Q: A loop proline sits beside a helical stretch rich in charged residues on 7,8-dihydroneopterin aldolase from Bacteroidales. What does an antibody Fv need to bind there?

The target is: MLFRSKIYLKNVRFHAYHGVLPQETQVGNDYVVNLDVSYDFSKAMETDELAGTLNYAELYELVKQEMEIPSKLLEHVAGRIGKRLFAEYPTIQKIQLAITKVNPPFGADCDGAGVEVVLTNDKTL

The starting Fv is: VH: QVQLVQSGAEVKKPGSSVKVSCKASGYTFTHYAMSWVRQAPGQGLEWIGGIALLYDTTNYNAKFQGRVTITVDKSTTTAYMELSSLRSEDTAVYFCARSHSIKRAALLEVWGQGTTVTVSS VL: DIQMTQSPSSLSASVGDRVTITCKASQSIDAYLAWYQQKPGKAPKFLIYAASFLASGVPDRFSGSGSGTDFTLTISSLQPEDFATYFCQQFYSSTGTFGQGTKLEIK

Here is the predicted structure of the unmutated complex.
Amino acid sequence: MLFRSKIYLKNVRFHAYHGVLPQETQVGNDYVVNLDVSYDFSKAMETDELAGTLNYAELYELVKQEMEIPSKLLEHVAGRIGKRLFAEYPTIQKIQLAITKVNPPFGADCDGAGVEVVLTNDKTL
Amino acid sequence: QVQLVQSGAEVKKPGSSVKVSCKASGYTFTHYAMSWVRQAPGQGLEWIGGIALLYDTTNYNAKFQGRVTITVDKSTTTAYMELSSLRSEDTAVYFCARSHSIKRAALLEVWGQGTTVTVSS
Amino acid sequence: DIQMTQSPSSLSASVGDRVTITCKASQSIDAYLAWYQQKPGKAPKFLIYAASFLASGVPDRFSGSGSGTDFTLTISSLQPEDFATYFCQQFYSSTGTFGQGTKLEIK
């Protein structure tokens, strides 16, 4: 009996232009994205068939496409990624997504700042 | 702003062909699939076909296979739908629509204004 | 070929009514269903994706449910601007078949 399974992207790096400050929109920042997708791939575990699982390369492509489009807020970027993932793969059970701006330009001595969302098929937790 | 702007109305004779254009703007053209949908007067929506630009793959409704060709010009961000061997039953409004998906021809989030094609003798 | 059958073909309702429109697929399509609203003389408007998620800008009186073969679109309290024809579309297969439509008339 399969209890839990997920497919993930770990510490995917991007250079992107999100934010409102001139240095953010003109020079950009480095970002780290973590994505966990809860998906039942029990068939692929038994059959070794690609049809029984999600394509990591397509997950990466969707994240990449949305990260390439600037937004003022990382919350908006996370929302766009979530909508596209559920639209593309309606059988996804849950998404956990974190977007971190590395060395954020607000004067804090920190490694990063960002947003994290957990989304389910029923829209909220 | 995402927009799809279609070519103007056409009046055609039976047996001829029509080619409708759809100029896309306000987004990265290759990131989304695009579909063509028609609606005859007083009738429902009929999916004609679509193209997944990421993979350069087209799919057609079997009803139109052999009469329809969907193409794109990536340099002008314009999609085209050509329908040949026109009959009076092909009189309809033809829509282009951008899919929310990278590959699926559904989830038609943004629609063009429509192009009226009238086929009469 | 996946066929999509909507019911009813048309209905009349009053402002404030709860309205339910159904869509049935000829085979299981999991949650691969979208809903559209179309007003006369206009292009269709995207309402719902993945059976139950509202598109941007859609009022929360609209809801979708279902999985497998049976799907519903519900308007919890009908407004005058909801007079339209509603279409479902499957996107389980590569061809994206539409239902035949349900015309909603306001009394």

A: All the structures and binding effects here are inferred by computation, not measured. Binder residues are labelled heavy or light, with numbering sequential along each chain. Initially, the light chain surrounds that proline, target Pro90, while CDR-H3 reaches target Glu58 and Glu88.

Q: Does phenylalanine in place of heavy His31 loosen the hold on the target?

A: No, the predicted hold is about the same. Either CDR-H1 ring rests against target Gln65, and an added backbone hydrogen bond to target Arg84 brings no clear benefit. The start remains the baseline, the design to beat.

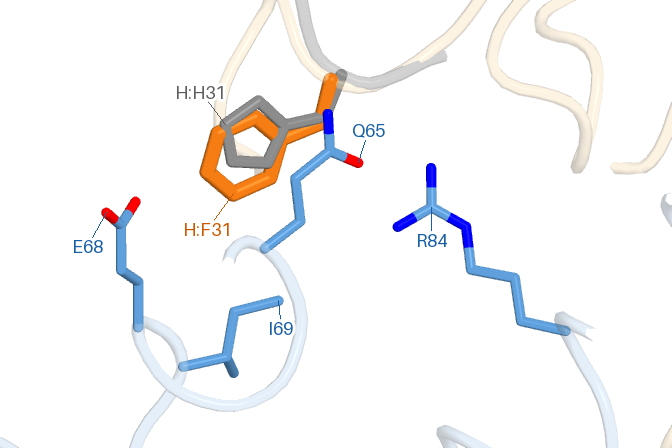
Phenylalanine (orange) replaces heavy His31 (gray) near target Gln65 and Arg84 (blue). Dashes in these pictures mark polar contacts in a single prediction; the discussion ignores those that don't recur across predictions.

Q: Do lysine in place of heavy Leu54 and tyrosine in place of light Ala50 disrupt association?

A: Yes, predicted association is severely disrupted. Leucine lies against target Glu61 and alanine against target Pro90, but the variant cannot be placed reliably. Tyrosine may crowd the proline, though either mutation could be responsible.

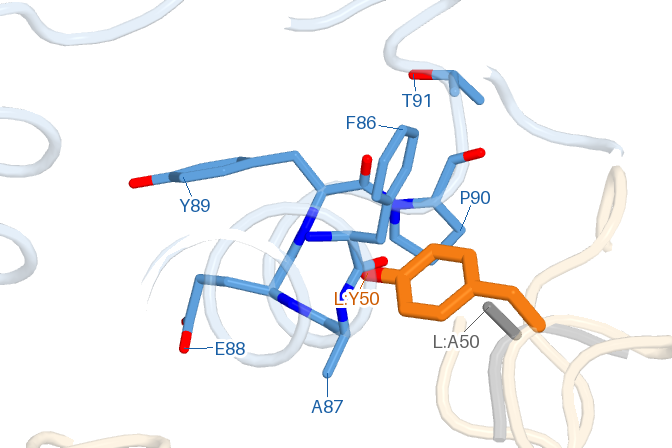
Tyrosine replaces light Ala50 near target Pro90, overlaid on the baseline pose.

Q: What is the verdict on valine in place of heavy Ile102?

A: Strongly unfavourable; predicted binding falls steeply. This CDR-H3 isoleucine touches target Glu58 and Leu62 and makes a backbone hydrogen bond to Glu88. Valine, just one carbon smaller, leaves no dependable pose, suggesting that a close fit matters here.

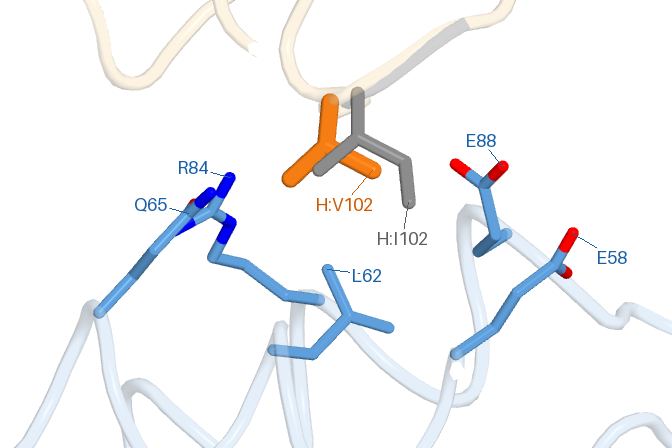
Valine replaces heavy Ile102 near target Glu58, Leu62 and Glu88.

Q: Does threonine in place of light Tyr49 weaken the hold?

A: No, the modelled hold is essentially unaffected. The framework tyrosine covers target Lys83, Phe86 and Ala87, whereas threonine makes no lasting contact, so that packing seems dispensable. The baseline stays.

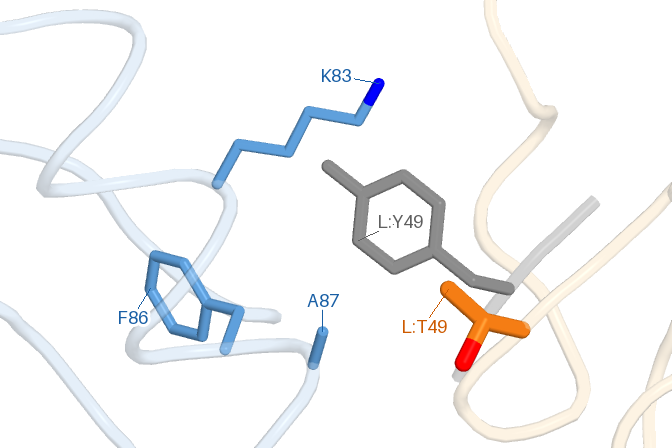
Threonine replaces light Tyr49 near target Lys83, Phe86 and Ala87.

Q: Is association disrupted by arginine in place of heavy Ser101 with alanine in place of light Tyr49?

A: Yes, the prediction is far worse. The serine's hydrogen bond to target Glu88 and the tyrosine's packing give way to an uncertain arrangement. Since threonine is tolerated at light 49, the bulky arginine is the likelier cause, but this step does not isolate it.

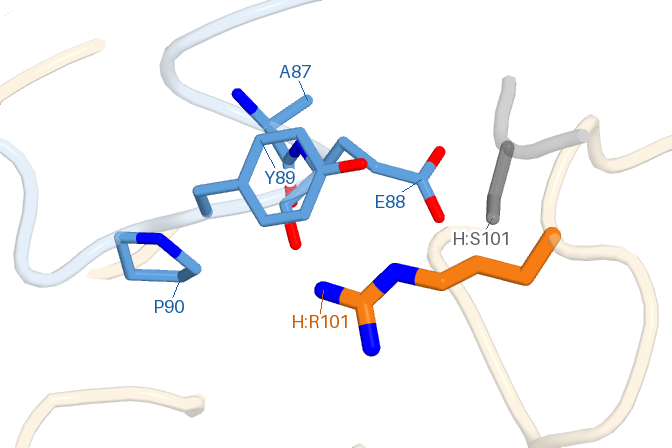
Arginine replaces heavy Ser101 near target Glu88, overlaid on the baseline pose.

Q: How would you judge phenylalanine in place of heavy Leu54?

A: Favourable; predicted binding goes up, and this becomes the baseline. Both CDR-H2 side chains lean on target Glu61, but the flat ring may cover its carbon stretch better. Elsewhere, heavy Arg104 gains a salt bridge with target Glu88.

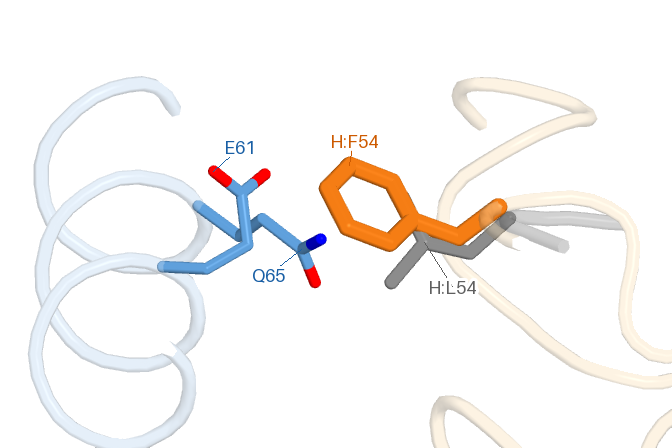
Phenylalanine replaces heavy Leu54 near target Glu61 and Gln65.

Q: Do aspartate in place of light Ser56 and tyrosine in place of light Phe91 reduce the hold?

A: No, the predicted hold becomes firmer, and both join the baseline. In CDR-L2, aspartate forms a salt bridge with target Lys83, where serine has no stable partner. In CDR-L3, tyrosine keeps the ring against target Pro90 and adds a hydrogen bond to the backbone of target Ala87. Either could explain the gain. Meanwhile, heavy Lys103 picks up packing against target Glu88, and heavy His100 loses its packing against target Arg84.

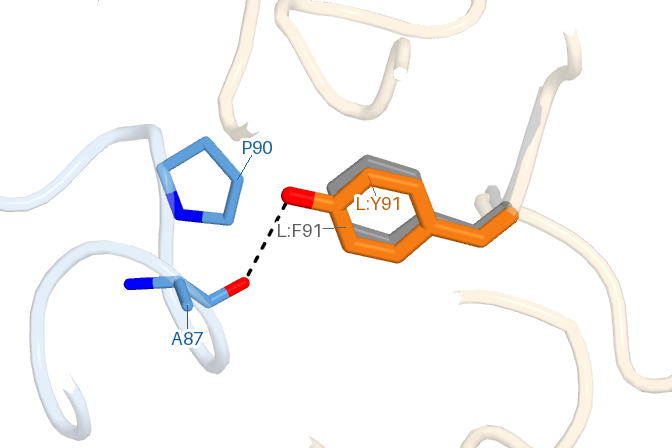
Tyrosine replaces light Phe91 near target Ala87 and Pro90.

Q: Do arginine in place of heavy Ser101 and methionine in place of light Ala50 disrupt association?

A: Yes, computed association suffers greatly. The small originals meet target Glu88 and Pro90, respectively, and their longer replacements yield no trustworthy pose. Either position may lack room.

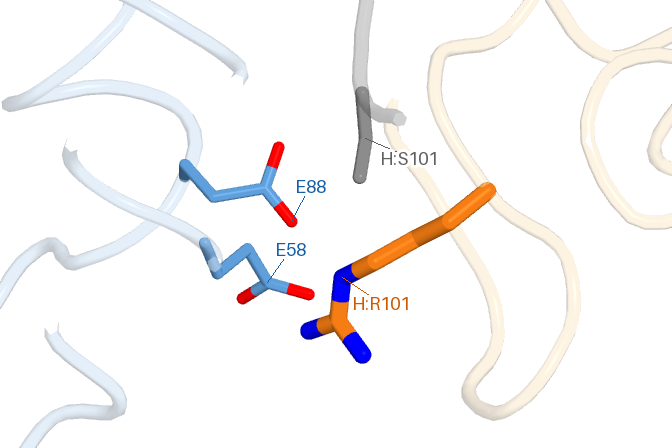
Arginine replaces heavy Ser101 near target Glu58 and Glu88, overlaid on the baseline pose.

Q: What verdict goes to glutamine in place of heavy His31 with tryptophan in place of light Ala50?

A: Very unfavourable; expected binding drops sharply. The baseline histidine meets target Gln65 and makes a backbone hydrogen bond to Arg84, but the variant's contacts cannot be assigned. Tryptophan plausibly crowds target Pro90, although the two effects are not separated.

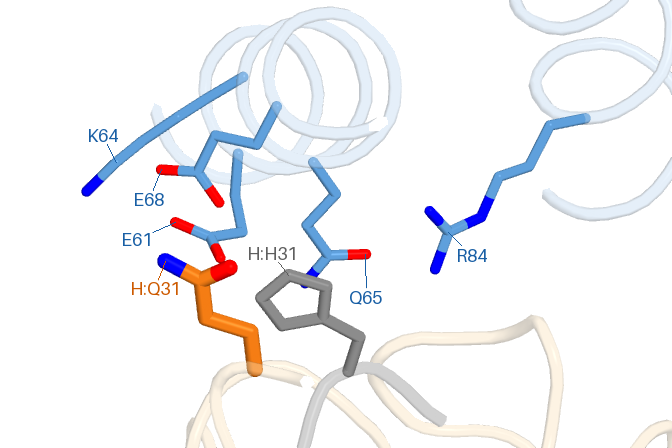
Glutamine replaces heavy His31 near target Gln65, Glu68 and Arg84.

Q: Do leucine in place of light Tyr32 and arginine in place of light Ala50 loosen the hold?

A: Yes, the predicted hold is greatly reduced. Both original residues flank target Pro90, and no convincing pose emerges without them. Proline stacks well on aromatic rings, so removing the CDR-L1 ring could hurt, as could a long, charged neighbour.

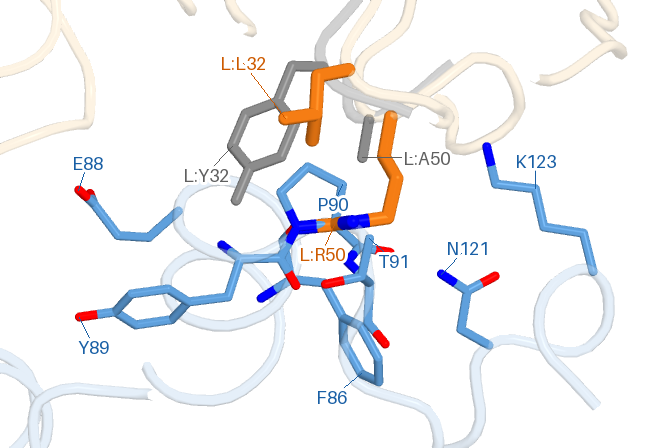
Leucine and arginine replace light Tyr32 and Ala50 near target Pro90, overlaid on the baseline pose.

Q: Does association suffer with glutamine in place of heavy His31 and arginine in place of heavy Phe54?

A: Yes, modelled association weakens. Glutamine stays against target Gln65, exchanging the backbone hydrogen bond to Arg84 for one to Gln65 and adding a bond to Glu68. Arginine keeps the packing on target Glu61 and adds a salt bridge, while heavy His100 engages target Arg84. These contacts do not explain the loss; perhaps stripping water from the polar groups costs more than their bonds repay.

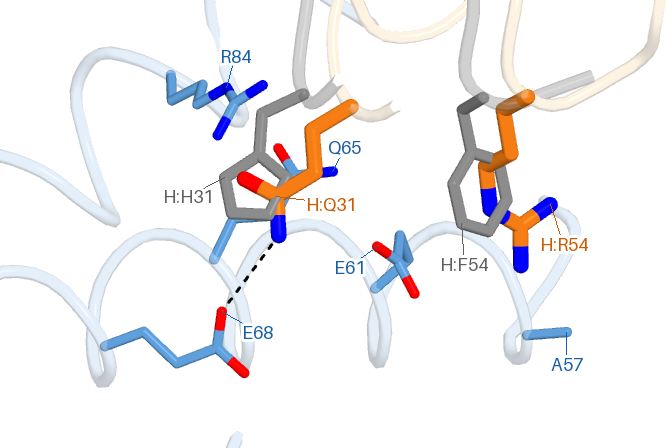
Glutamine and arginine replace heavy His31 and Phe54 near target Glu61, Gln65 and Glu68.

Q: How do you rate tryptophan in place of light Ala50 with leucine in place of light Tyr91?

A: Highly unfavourable; predicted binding plunges. Both originals touch target Pro90, and the variant has no reliable placement. Leucine lacks the hydroxyl for bonding to target Ala87, and tryptophan may be too large.

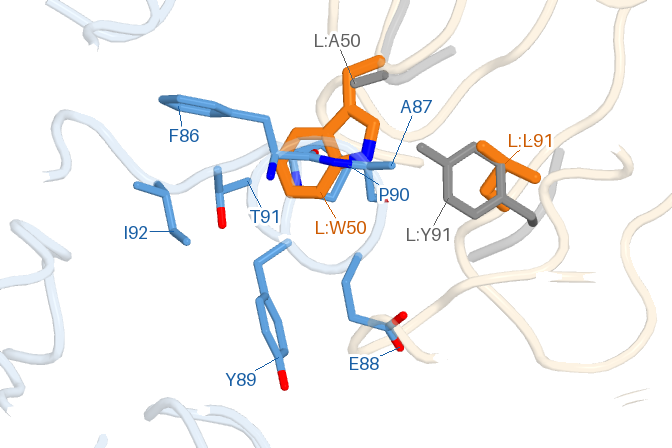
Tryptophan and leucine replace light Ala50 and Tyr91 near target Ala87 and Pro90, overlaid on the baseline pose.

Q: Do isoleucine in place of heavy Phe54 and phenylalanine in place of light Tyr91 reduce the hold?

A: Yes, the computed hold is reduced. Packing against target Glu61 and Pro90 survives, but the hydrogen bond to the Ala87 backbone disappears. The missing light-chain hydroxyl, the missing heavy-chain ring or both may be responsible.

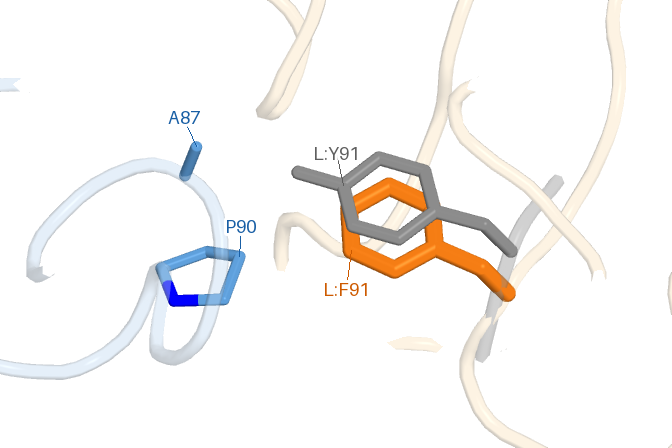
Phenylalanine replaces light Tyr91 near target Ala87 and Pro90.

Q: Does leucine in place of heavy His100 disrupt association?

A: No, predicted association is promoted, and leucine enters the baseline. Histidine only grazes target Lys83, Arg84 and Ala87. Leucine settles against that lysine and alanine, whose carbon surfaces probably suit a nonpolar partner. Heavy Glu109 also gains a salt bridge with target Lys83, and light Ser52 now touches target Lys123.

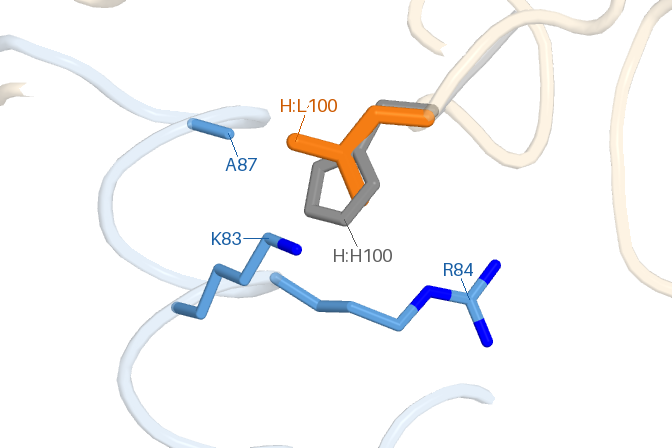
Leucine replaces heavy His100 near target Lys83, Arg84 and Ala87.

Q: What is the verdict on arginine in place of heavy Ser101 with aspartate in place of heavy Lys103?

A: Strongly unfavourable; modelled binding falls far below the baseline. Serine bonds to target Glu88 and lysine pairs with target Glu58, whereas the variant finds no credible pose. Aspartate may be repelled by these acids, and arginine may not fit.

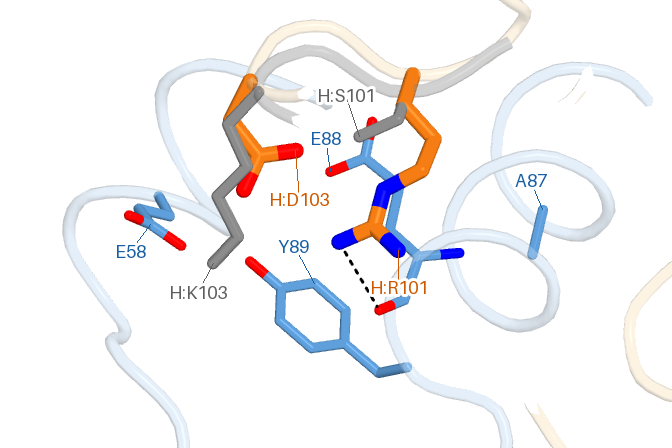
Arginine and aspartate replace heavy Ser101 and Lys103 near target Glu58 and Glu88.

Q: Does leucine in place of heavy Lys103 weaken the hold?

A: Yes, the expected hold is weaker. Leucine touches target Glu58 and Glu88, with a backbone hydrogen bond to the latter, but cannot keep the Glu58 salt bridge. Heavy Ile102 also loses its packing there. The positive charge appears to matter.

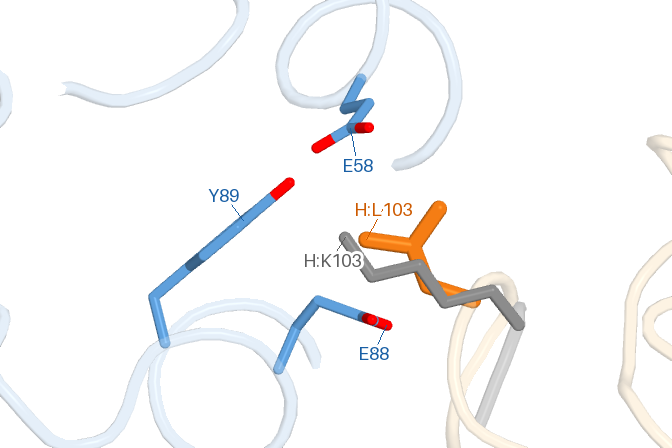
Leucine replaces heavy Lys103 near target Glu58 and Glu88.

Q: Do serine in place of heavy Glu109 and histidine in place of light Tyr91 disrupt association?

A: Yes, predicted association declines. Serine gives up the salt bridge with target Lys83, and histidine merely brushes target Ala87 and Pro90, where tyrosine bonds and packs. Heavy Ile102 also loses contact with target Glu61. This step cannot apportion the cost.

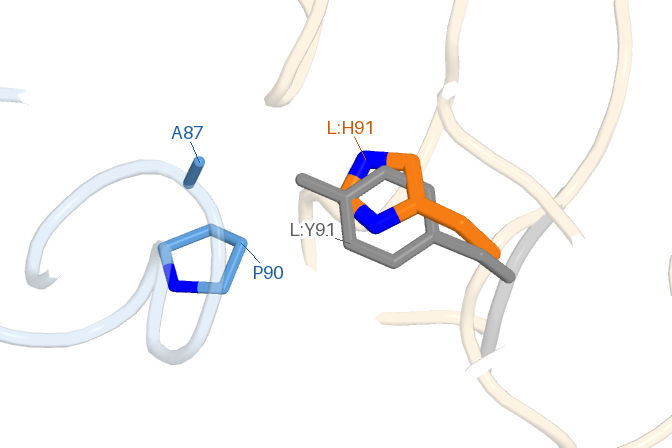
Histidine replaces light Tyr91 near target Ala87 and Pro90.

Q: Which design ranks best overall?

A: The one combining heavy Phe54 and Leu100 with light Asp56 and Tyr91, which is predicted to bind far better than the start.

Its sequence is: VH: QVQLVQSGAEVKKPGSSVKVSCKASGYTFTHYAMSWVRQAPGQGLEWIGGIALFYDTTNYNAKFQGRVTITVDKSTTTAYMELSSLRSEDTAVYFCARSLSIKRAALLEVWGQGTTVTVSS VL: DIQMTQSPSSLSASVGDRVTITCKASQSIDAYLAWYQQKPGKAPKFLIYAASFLADGVPDRFSGSGSGTDFTLTISSLQPEDFATYFCQQYYSSTGTFGQGTKLEIK

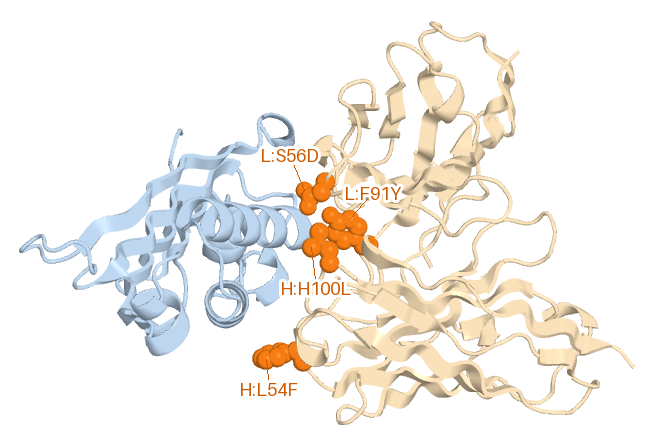
The whole complex shows the target in pale blue, the binder in pale orange and side chains differing from the start as orange spheres.

Q: What does this target want from a binder?

A: The predictions favour a CDR-H3 that fits closely and complements the target's charges. Heavy Ile102 lies against target Glu58, Glu61 and Leu62, positive heavy Lys103 pairs with target Glu58, and small heavy Ser101 joins heavy Arg104 at target Glu88. Around target Lys83, they favour nonpolar heavy Leu100 with the acids heavy Glu109 and light Asp56. They also favour aromatic rings: heavy Phe54 on target Glu61, and light Tyr32 and Tyr91 on target Pro90, with light Tyr91 also bonding to the target backbone.

Heavy 31 and light 49 each tolerate a substitution. The predictions argue against shortening heavy Ile102 or removing the charge of heavy Lys103. Bulk at light 50, arginine at heavy 101 and replacing light Tyr91 also look worth avoiding, though that evidence comes entirely from paired mutations.